A cysteine flanked by glutamates marks this site on a cytoplasmic protein from Brucella, where acidic side chains surround small hydrophobic patches on a helical surface. The binder is a nanobody, numbered sequentially along its chain, as is the target.

Target: MNTPSTIEHHTAEVVGHLVDVNDLVEAISSLSACIAADPGISRASQNAAASIVALCQRIDIALVKLCELEETRQ

Starting nanobody: QVQLQESGGGLVQAGGSLRLSCAASGSTSGIFLMGWYRQAPGKLRELVAAIFNNGRTIYADSVKGRFTISRDNAKNTVYLQMNSLKAEDTAVYYCNALDSGRGRLRFYWGQGTQVTVSS

Here is the predicted structure of the unmutated complex.
């Protein structure tokens, strides 16, 4: 059981961290996309980098769900 | 695409008030959370206040009781009423919108507006 004040503090901290995590995920995705497009490395390396971009997209989905849960936190 | 336009910043005496506005335009139907962040020189960006689509608000402890966030849904605009301003409130204030449309998280940021509180 949480009080309204405790719930508000929790949500504010979580939202702040979600923004920070999103910044990191965007940076990782951008760097990995550049590597995936590099014709000078092996196809296996390109595919591994592309897989990282796809994982970042899955992380984005999870971040959206966490934001939605915080909206309705009781 | 979402564009955010901030206004209302400026120079104010300690104890004074300012009201910031942030108007959202473009594809705004997916916006789920809007708010204000601030960054002073040499410090990390921090959440000041935010308002969810369902009207729920959150505030940083340092501004609670002094700042009020509100929203005009007809104008897609959020406001930050800042009362009892202190020198530590001096920072660049950034509007932020979180869009969860199309199944992807996207954050949009305004250009920032300077708030300076003189003693």
């Amino acid at each position: 059981m949480n009080t309204p004040s405790t719930i508000e503090h929790h949500t504010a901290e979580v939202v702040g961290h979600l923004v920070d995590v999103n910044d990191l995920v965007e940076a990782i995705s951008s760097l990995s996309a550049c590597i995936a497009a590099d014709p000078g490395i092996s196809r296996a390396s390109q595919n591994a980098a592309a897989s990282i971009v796809a994982l970042c997209q899955r992380i984005d989905i999870a971040l959206v769900k966490l934001c939605e849960l915080e909206e309705t936190r009781q | 695409q979402v564009q955010l336009q901030e206004s209302g910043g400026g120079l104010v005496q300690a104890g004074g008030s300012l009201r910031l506005s942030c108007a959202a335009s473009g594809s705004t139907s997916g916006i789920f959370l809007m708010g204000w962040y601030r960054q002073a020189p040499g410090k990390l960006r921090e959440l000041v206040a935010a308002i969810f689509n369902n009207g729920r608000t959150i505030y940083a402890d340092s501004v609670k009781g002094r700042f009020t966030i509100s929203r005009d849904n007809a104008k897609n605009t959020v406001y930050l009423q800042m009362n009892s301003l202190k020198a530590e409130d001096t920072a660049v204030y950034y509007c932020n919108a979180l869009d969860s449309g199309r199944g992807r998280l996207r954050f949009y940021w305004g250009q920032g507006t300077q708030v300076t509180v003189s003693s």

All structures and outcomes here are computed, not measured, with each effect drawn from comparing predicted interfaces. Each mutant is built on the template, the best design so far, and compared with it. Substitutions are always in the nanobody, and the residues they contact belong to the target.

## Positions 32 and 105

Phe32→Leu/Leu105→His changes a CDR1 residue resting on Cys67 and Glu68 and a CDR3 residue against Leu63 and Val64. Placed in the starting design, the pair shifts predicted binding very favorably, and this mutant becomes the template.

Leu32 keeps Glu68, His105 hydrogen-bonds to Glu26, and the nanobody's Arg106 settles against Asp60 and Val64. A polar group may suit this acidic border, though neither substitution can be credited alone.

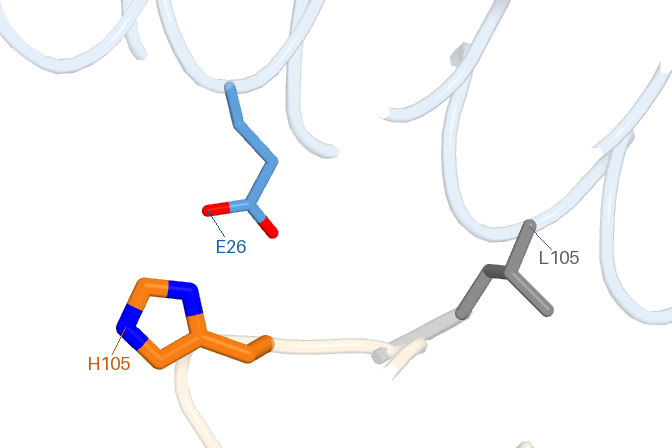
Leu105→His near Glu26, with the old binder overlaid on the new pose (old side chain gray, new orange, target blue). These views use one predicted model apiece and draw its polar contacts as dashes; the description keeps to bonds found in a majority of the models.

## Positions 53 and 100

Asn53→Phe/Ser100→Thr alters a CDR2 residue with a backbone hydrogen bond to Glu71 and a CDR3 serine that grazes Val64. Next to the template, this mutant is predicted to bind far worse.

No reliable pose emerges. Added bulk might disturb either loop.

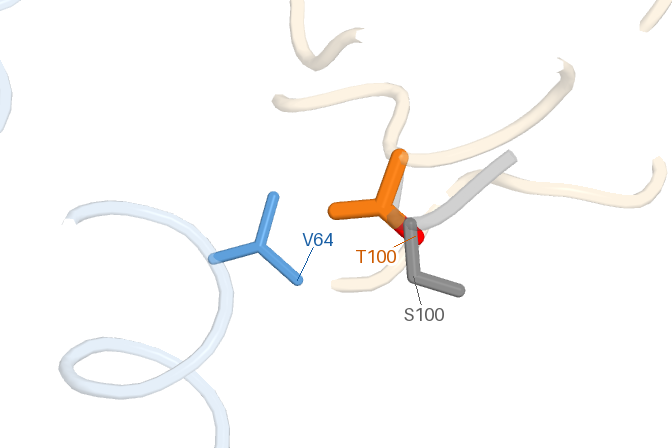
Ser100→Thr beside the target's Val64.

## Position 107

Phe107→Arg replaces a CDR3 ring lying on Val19 and Asn22. With it, the nanobody is expected to bind much less tightly.

The complex cannot be modelled with confidence. Even with the target's Asp23 nearby, a flexible, charged chain is probably a poor cover for Val19.

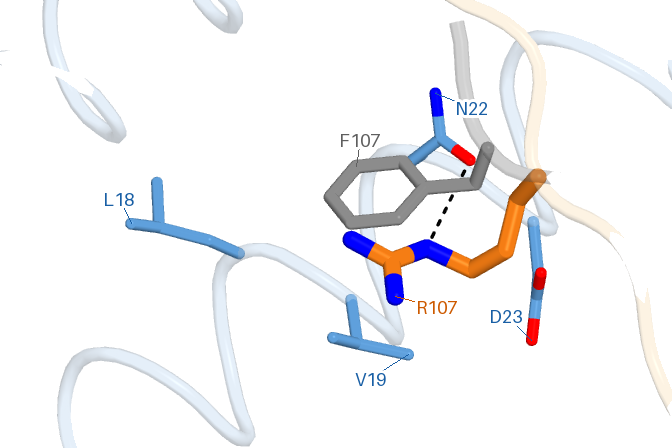
Phe107→Arg with the target's Leu18, Val19, Asn22 and Asp23.

## Positions 33 and 52

CDR1's Leu33 touches Val15 and Cys67, while CDR2's Phe52 lies against Thr11, Glu70 and Glu71. Introducing Leu33→Asp/Phe52→His severely compromises predicted affinity.

The binder's placement becomes uncertain. Both substitutions reduce hydrophobic surface, and aspartate likely pays a price for bringing negative charge to an acidic target.

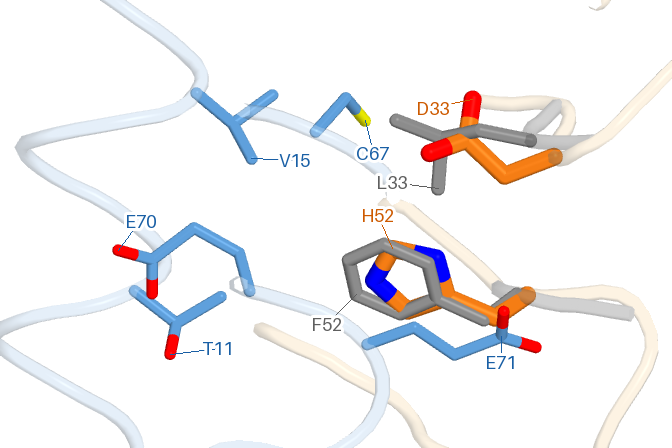
Leu33→Asp/Phe52→His overlaid on the earlier pose, near Thr11, Val15, Cys67, Glu70 and Glu71.

## Positions 54 and 59

In CDR2, Asn54 nestles against Glu71 and bonds to it through the backbone, and Tyr59 makes a backbone hydrogen bond to Glu8. If Asn54→Asp/Tyr59→His is introduced, the computed verdict is a large impairment.

There is no dependable pose to inspect. Repulsion between Asp54 and the target's Glu71 is plausible, but His59 may contribute.

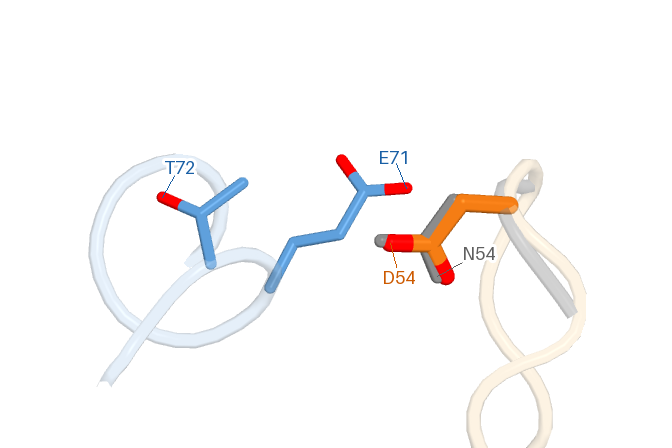
Asn54→Asp overlaid on the earlier pose, beside Glu71 and Thr72.

## Positions 33 and 106

Leu33→Ala/Arg106→Tyr trims the leucine on Val15 and Cys67 and replaces the CDR3 arginine on Asp60 and Val64. In the template, the pair shifts predicted binding very unfavorably.

The model finds no convincing arrangement. Lost packing, lost positive charge or both could be responsible.

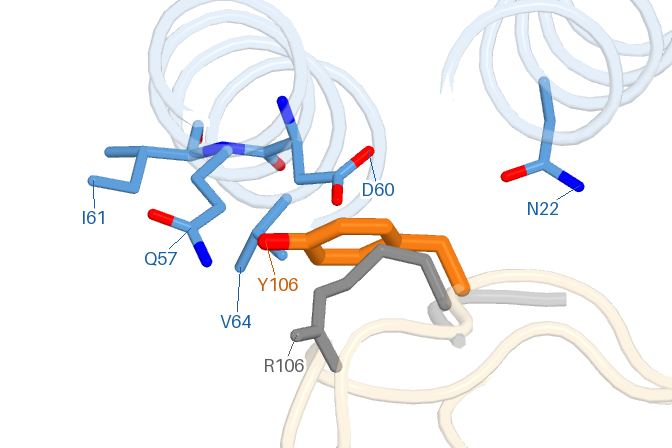
Arg106→Tyr with the target's Asn22, Asp60, Ile61 and Val64.

## Positions 52 and 58

Phe52→Asn/Ile58→Arg changes the ring on Thr11, Glu70 and Glu71 along with the CDR2 isoleucine spanning Glu8, Thr11, Ala12 and Val15. This mutant is predicted to bind far worse than the template.

Its docking is unresolved. Two polar replacements probably leave the patch around the target's Thr11 without a hydrophobic partner.

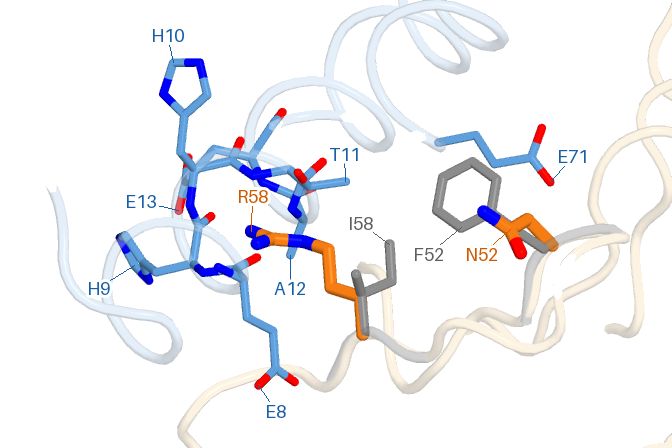
Phe52→Asn/Ile58→Arg overlaid on the earlier pose, near Glu8, Thr11, Ala12 and Glu71.

## Positions 52 and 54

Phe52→Trp/Asn54→Arg enlarges two CDR2 residues that both touch Glu71. With these, binding is expected to be much weaker.

No trustworthy pose results. Arginine looks like a natural partner for glutamate, but it may not fit where the compact asparagine does. The pair cannot tell us what tryptophan does alone.

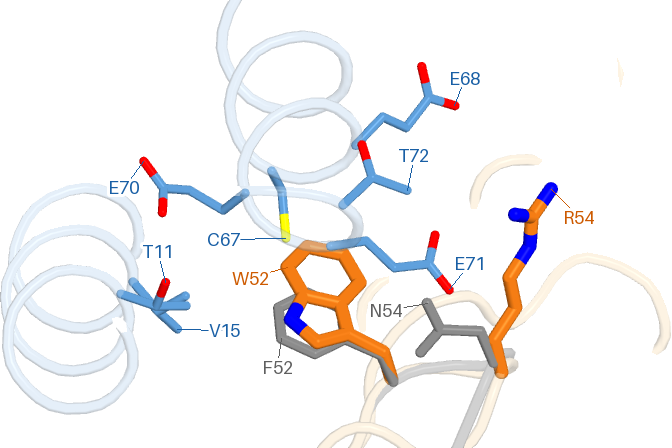
Phe52→Trp/Asn54→Arg overlaid on the earlier pose, near Thr11, Val15, Cys67 and Glu71.

## Positions 54 and 107

Asn54→Leu/Phe107→Tyr removes the amide beside Glu71 and adds a hydroxyl to the ring on Val19 and Asn22. Together they sharply reduce predicted affinity.

The nanobody docks differently: Leu54 meets Glu26, while Tyr107 lies on Cys67 and Glu71 and hydrogen-bonds to the backbone of Cys67 and Glu68. These contacts apparently cannot replace the original anchors.

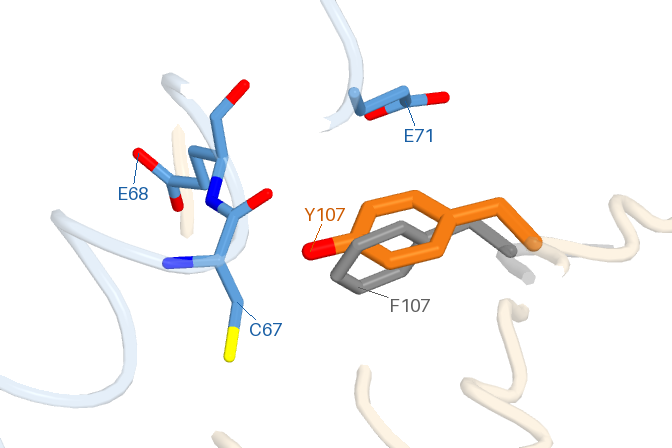
Phe107→Tyr near Cys67, Glu68 and Glu71, with the old binder overlaid on the new pose.

## Positions 56 and 58

CDR2's Arg56 hydrogen-bonds to Thr11 and the backbone of Glu70, while Ile58 covers the stretch from Glu8 to Val15. For Arg56→His/Ile58→His, the computed verdict is severe impairment.

The pose is left in doubt. Histidine likely offers neither arginine's reach nor isoleucine's nonpolar fit.

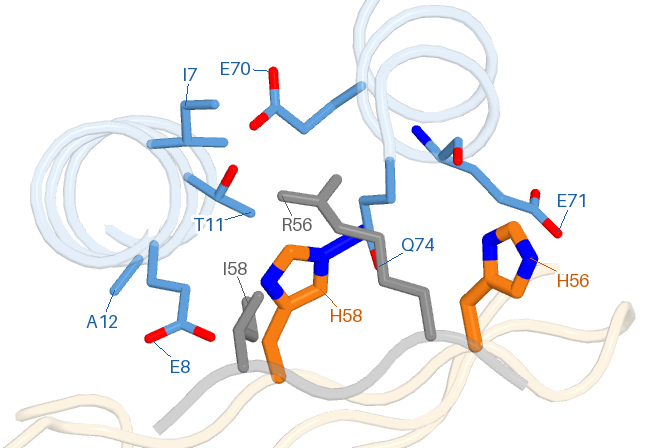
Arg56→His/Ile58→His with the target's Glu8, Thr11, Ala12, Glu70 and Glu71.

## Position 107

Phe107→Val puts a small hydrophobic residue in place of the ring on Val19 and Asn22. It moves predicted binding strongly in the unfavorable direction.

Val107 retains both partners, and the neighboring Arg106 even gains a salt bridge to Asp60, so the contacts do not explain the loss. The ring's broader surface may be what matters.

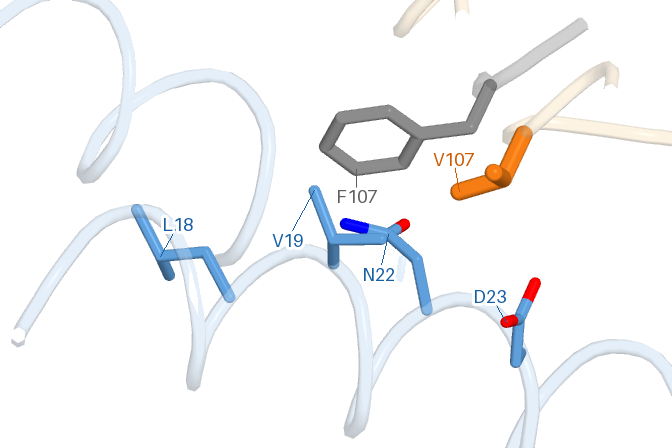
Phe107→Val with the target's Leu18, Val19, Asn22 and Asp23.

## Positions 52 and 59

Phe52→Trp/Tyr59→Arg alters the ring on Thr11, Glu70 and Glu71 and the residue with a backbone bond to Glu8. This mutant is predicted to bind better than the template, and takes its place.

Trp52 additionally reaches Val15 and Cys67, hydrogen-bonding to the cysteine's backbone, as an indole can and a phenyl ring cannot. Arg59 keeps the backbone bond and adds a salt bridge to Glu8. Either could drive the gain, which comes despite His105 losing its bond to Glu26.

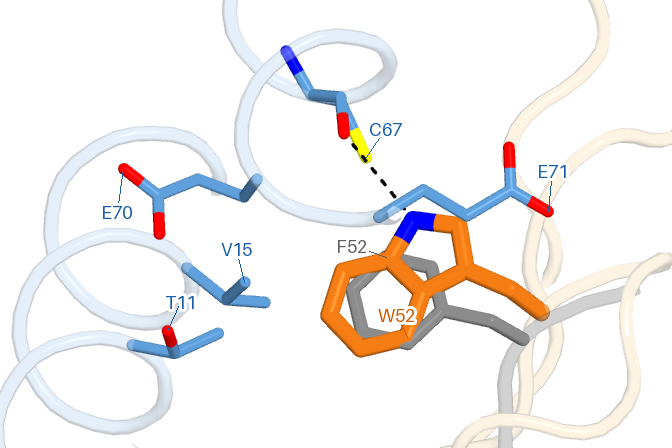
Phe52→Trp with the target's Thr11, Val15, Cys67, Glu70 and Glu71.

## Position 99

Asp99→Pro changes a CDR3 residue that only brushes Val64. With it, the nanobody is expected to bind more tightly, and the substitution joins the template.

Proline makes just as little contact, so the interface offers no direct explanation. It may stiffen the loop, or help by removing a negative charge.

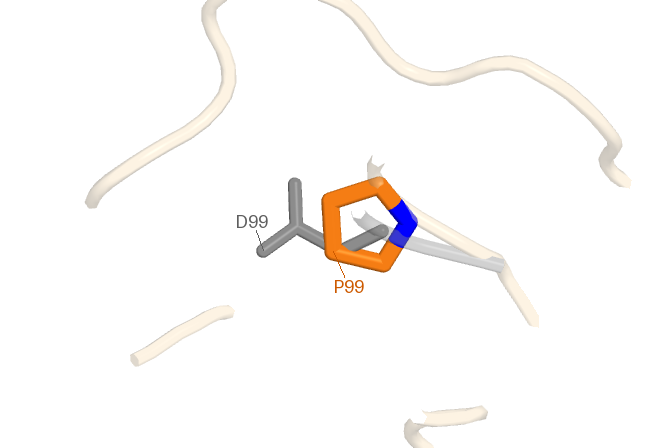
Asp99→Pro, with no target residue close enough to be drawn.

## Position 107

Phe107→Ser removes the ring on Val19 and Asn22, at a position that now also has a backbone hydrogen bond to Asn22. The substitution badly compromises predicted affinity.

Ser107 merely skims Asn22 and Asp23, and the nanobody's Arg106 loses a salt bridge to Glu26. Giving up the Val19 contact seems to loosen this part of CDR3.

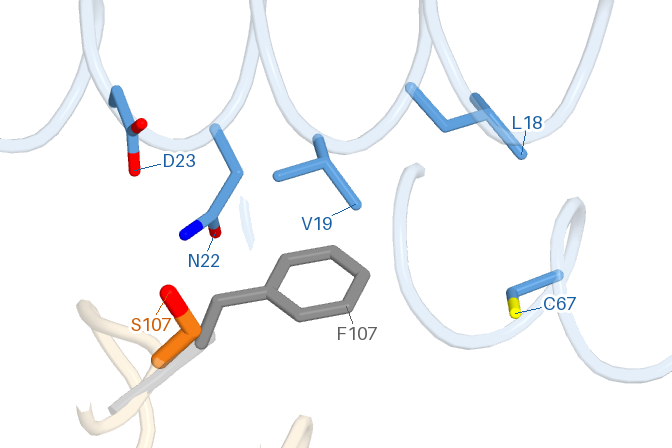
Phe107→Ser with the target's Leu18, Val19, Asn22 and Asp23.

## Positions 56 and 98

In the current template, Arg56 hydrogen-bonds to Thr11 and the backbone of Glu70, Glu71 and Arg73, while CDR3's Leu98 rests on Val64 and Cys67. If Arg56→Thr/Leu98→Phe is introduced, the computed verdict is impairment.

Thr56 touches only Gln74, whereas Phe98 keeps both partners and adds Leu63. The lost hydrogen bonds are the likelier cause, though the substitutions are not separated.

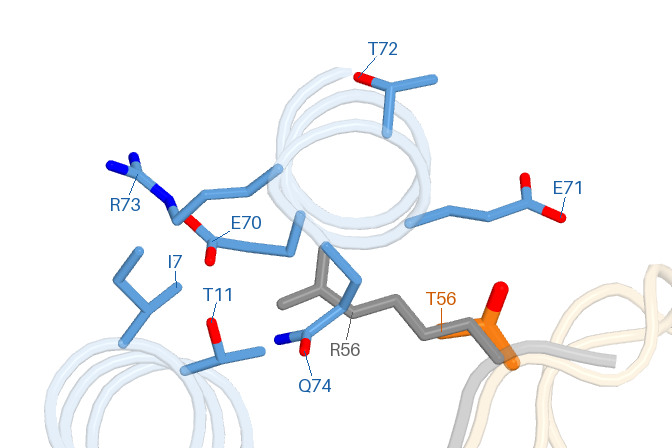
Arg56→Thr with the target's Thr11, Glu70, Glu71, Arg73 and Gln74.

## Positions 58 and 98

Ile58→Pro/Leu98→Met changes the residues covering Glu8 to Val15 and the Val64–Cys67 patch. In the template, the pair turns predicted binding sharply for the worse.

No credible pose is found. Proline could distort the CDR2 strand while covering less surface, but methionine's share is unknown.

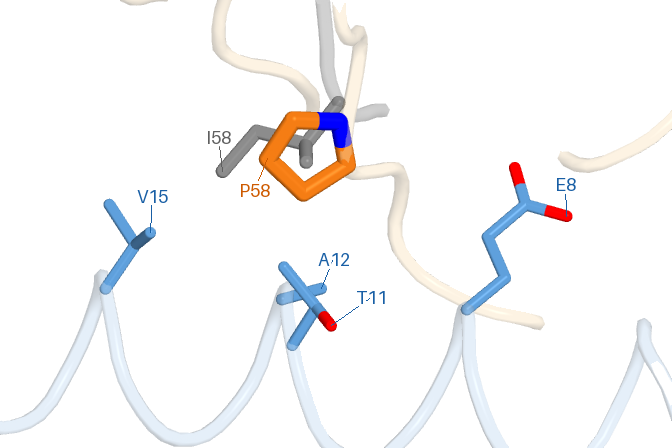
Ile58→Pro with the target's Glu8, Thr11, Ala12 and Val15.

## Position 54

Asn54→Arg, on its own, replaces the residue that sits against Glu71 and bonds to it through both backbone and side chain. Next to the template, the mutant is predicted to bind far worse.

Arg54 ends up against Glu26, suggesting a different docking. Since aspartate and leucine also fared poorly here, albeit in pairs, the position seems to need a small, neutral hydrogen-bonding group.

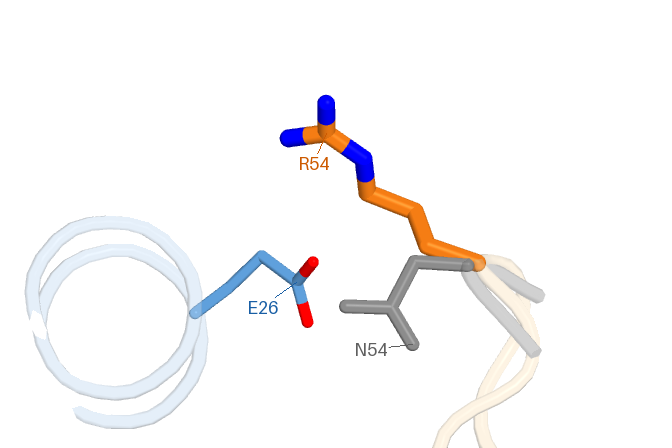
Asn54→Arg near Glu26, with the old binder overlaid on the new pose.

## Position 107

Phe107→Lys puts a flexible, positive side chain where the ring meets Val19 and Asn22. With it, the nanobody is expected to bind much less tightly.

Lys107 scarcely reaches Asn22 and Asp23, and the nanobody's Arg106 again loses Glu26. Charge apparently cannot stand in for the ring's packing.

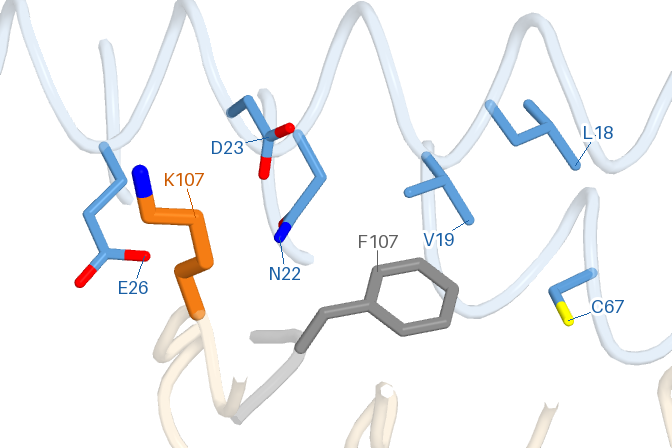
Phe107→Lys with the target's Val19, Asn22, Asp23 and Glu26.

## What this target wants

The best design carries Phe32→Leu/Phe52→Trp/Tyr59→Arg/Asp99→Pro/Leu105→His. Its modelled interface is confident, and it is predicted to bind far better than the starting nanobody.

Final sequence: QVQLQESGGGLVQAGGSLRLSCAASGSTSGILLMGWYRQAPGKLRELVAAIWNNGRTIRADSVKGRFTISRDNAKNTVYLQMNSLKAEDTAVYYCNALPSGRGRHRFYWGQGTQVTVSS

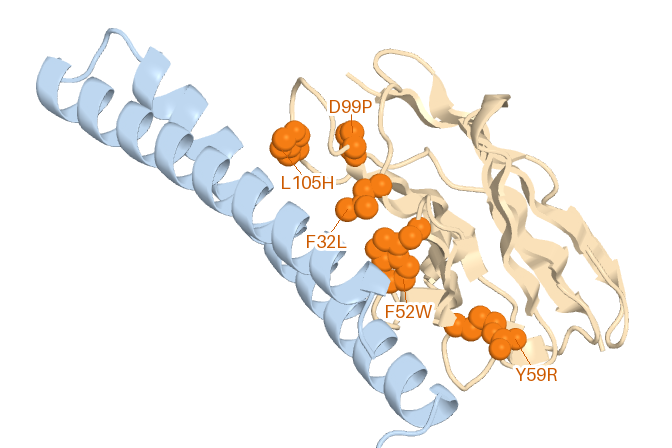
The whole final complex, with the target pale blue, the binder pale orange and side chains that differ from the start as orange spheres.

The predictions favor hydrophobic cover for the target's nonpolar patches. The clearest case is the nanobody's Phe107 on Val19, which its framework residues Tyr37 and Trp109 also touch. Trp52 bridges the target's Thr11, Val15 and Cys67, Ile58 covers Ala12, and Leu98 lies on Val64, although these three positions were changed only in pairs.

Around those patches, the predictions favor positive charges and precise hydrogen bonds. The nanobody's Arg59 and Lys64 pair with the target's Glu8, Arg45 with Asp20 and Asp23, and Arg104 and Arg106 with Glu26. Asn54 holds Glu71, Arg56 reaches the adjoining target backbone, and proline is preferred to aspartate at binder position 99.

The models argue against small or charged residues at binder position 107, arginine at 54 and, more tentatively, new acidic residues or polar replacements for Ile58. Even on this acidic target, positive charge appears useful only where it leaves the packing and hydrogen bonds intact.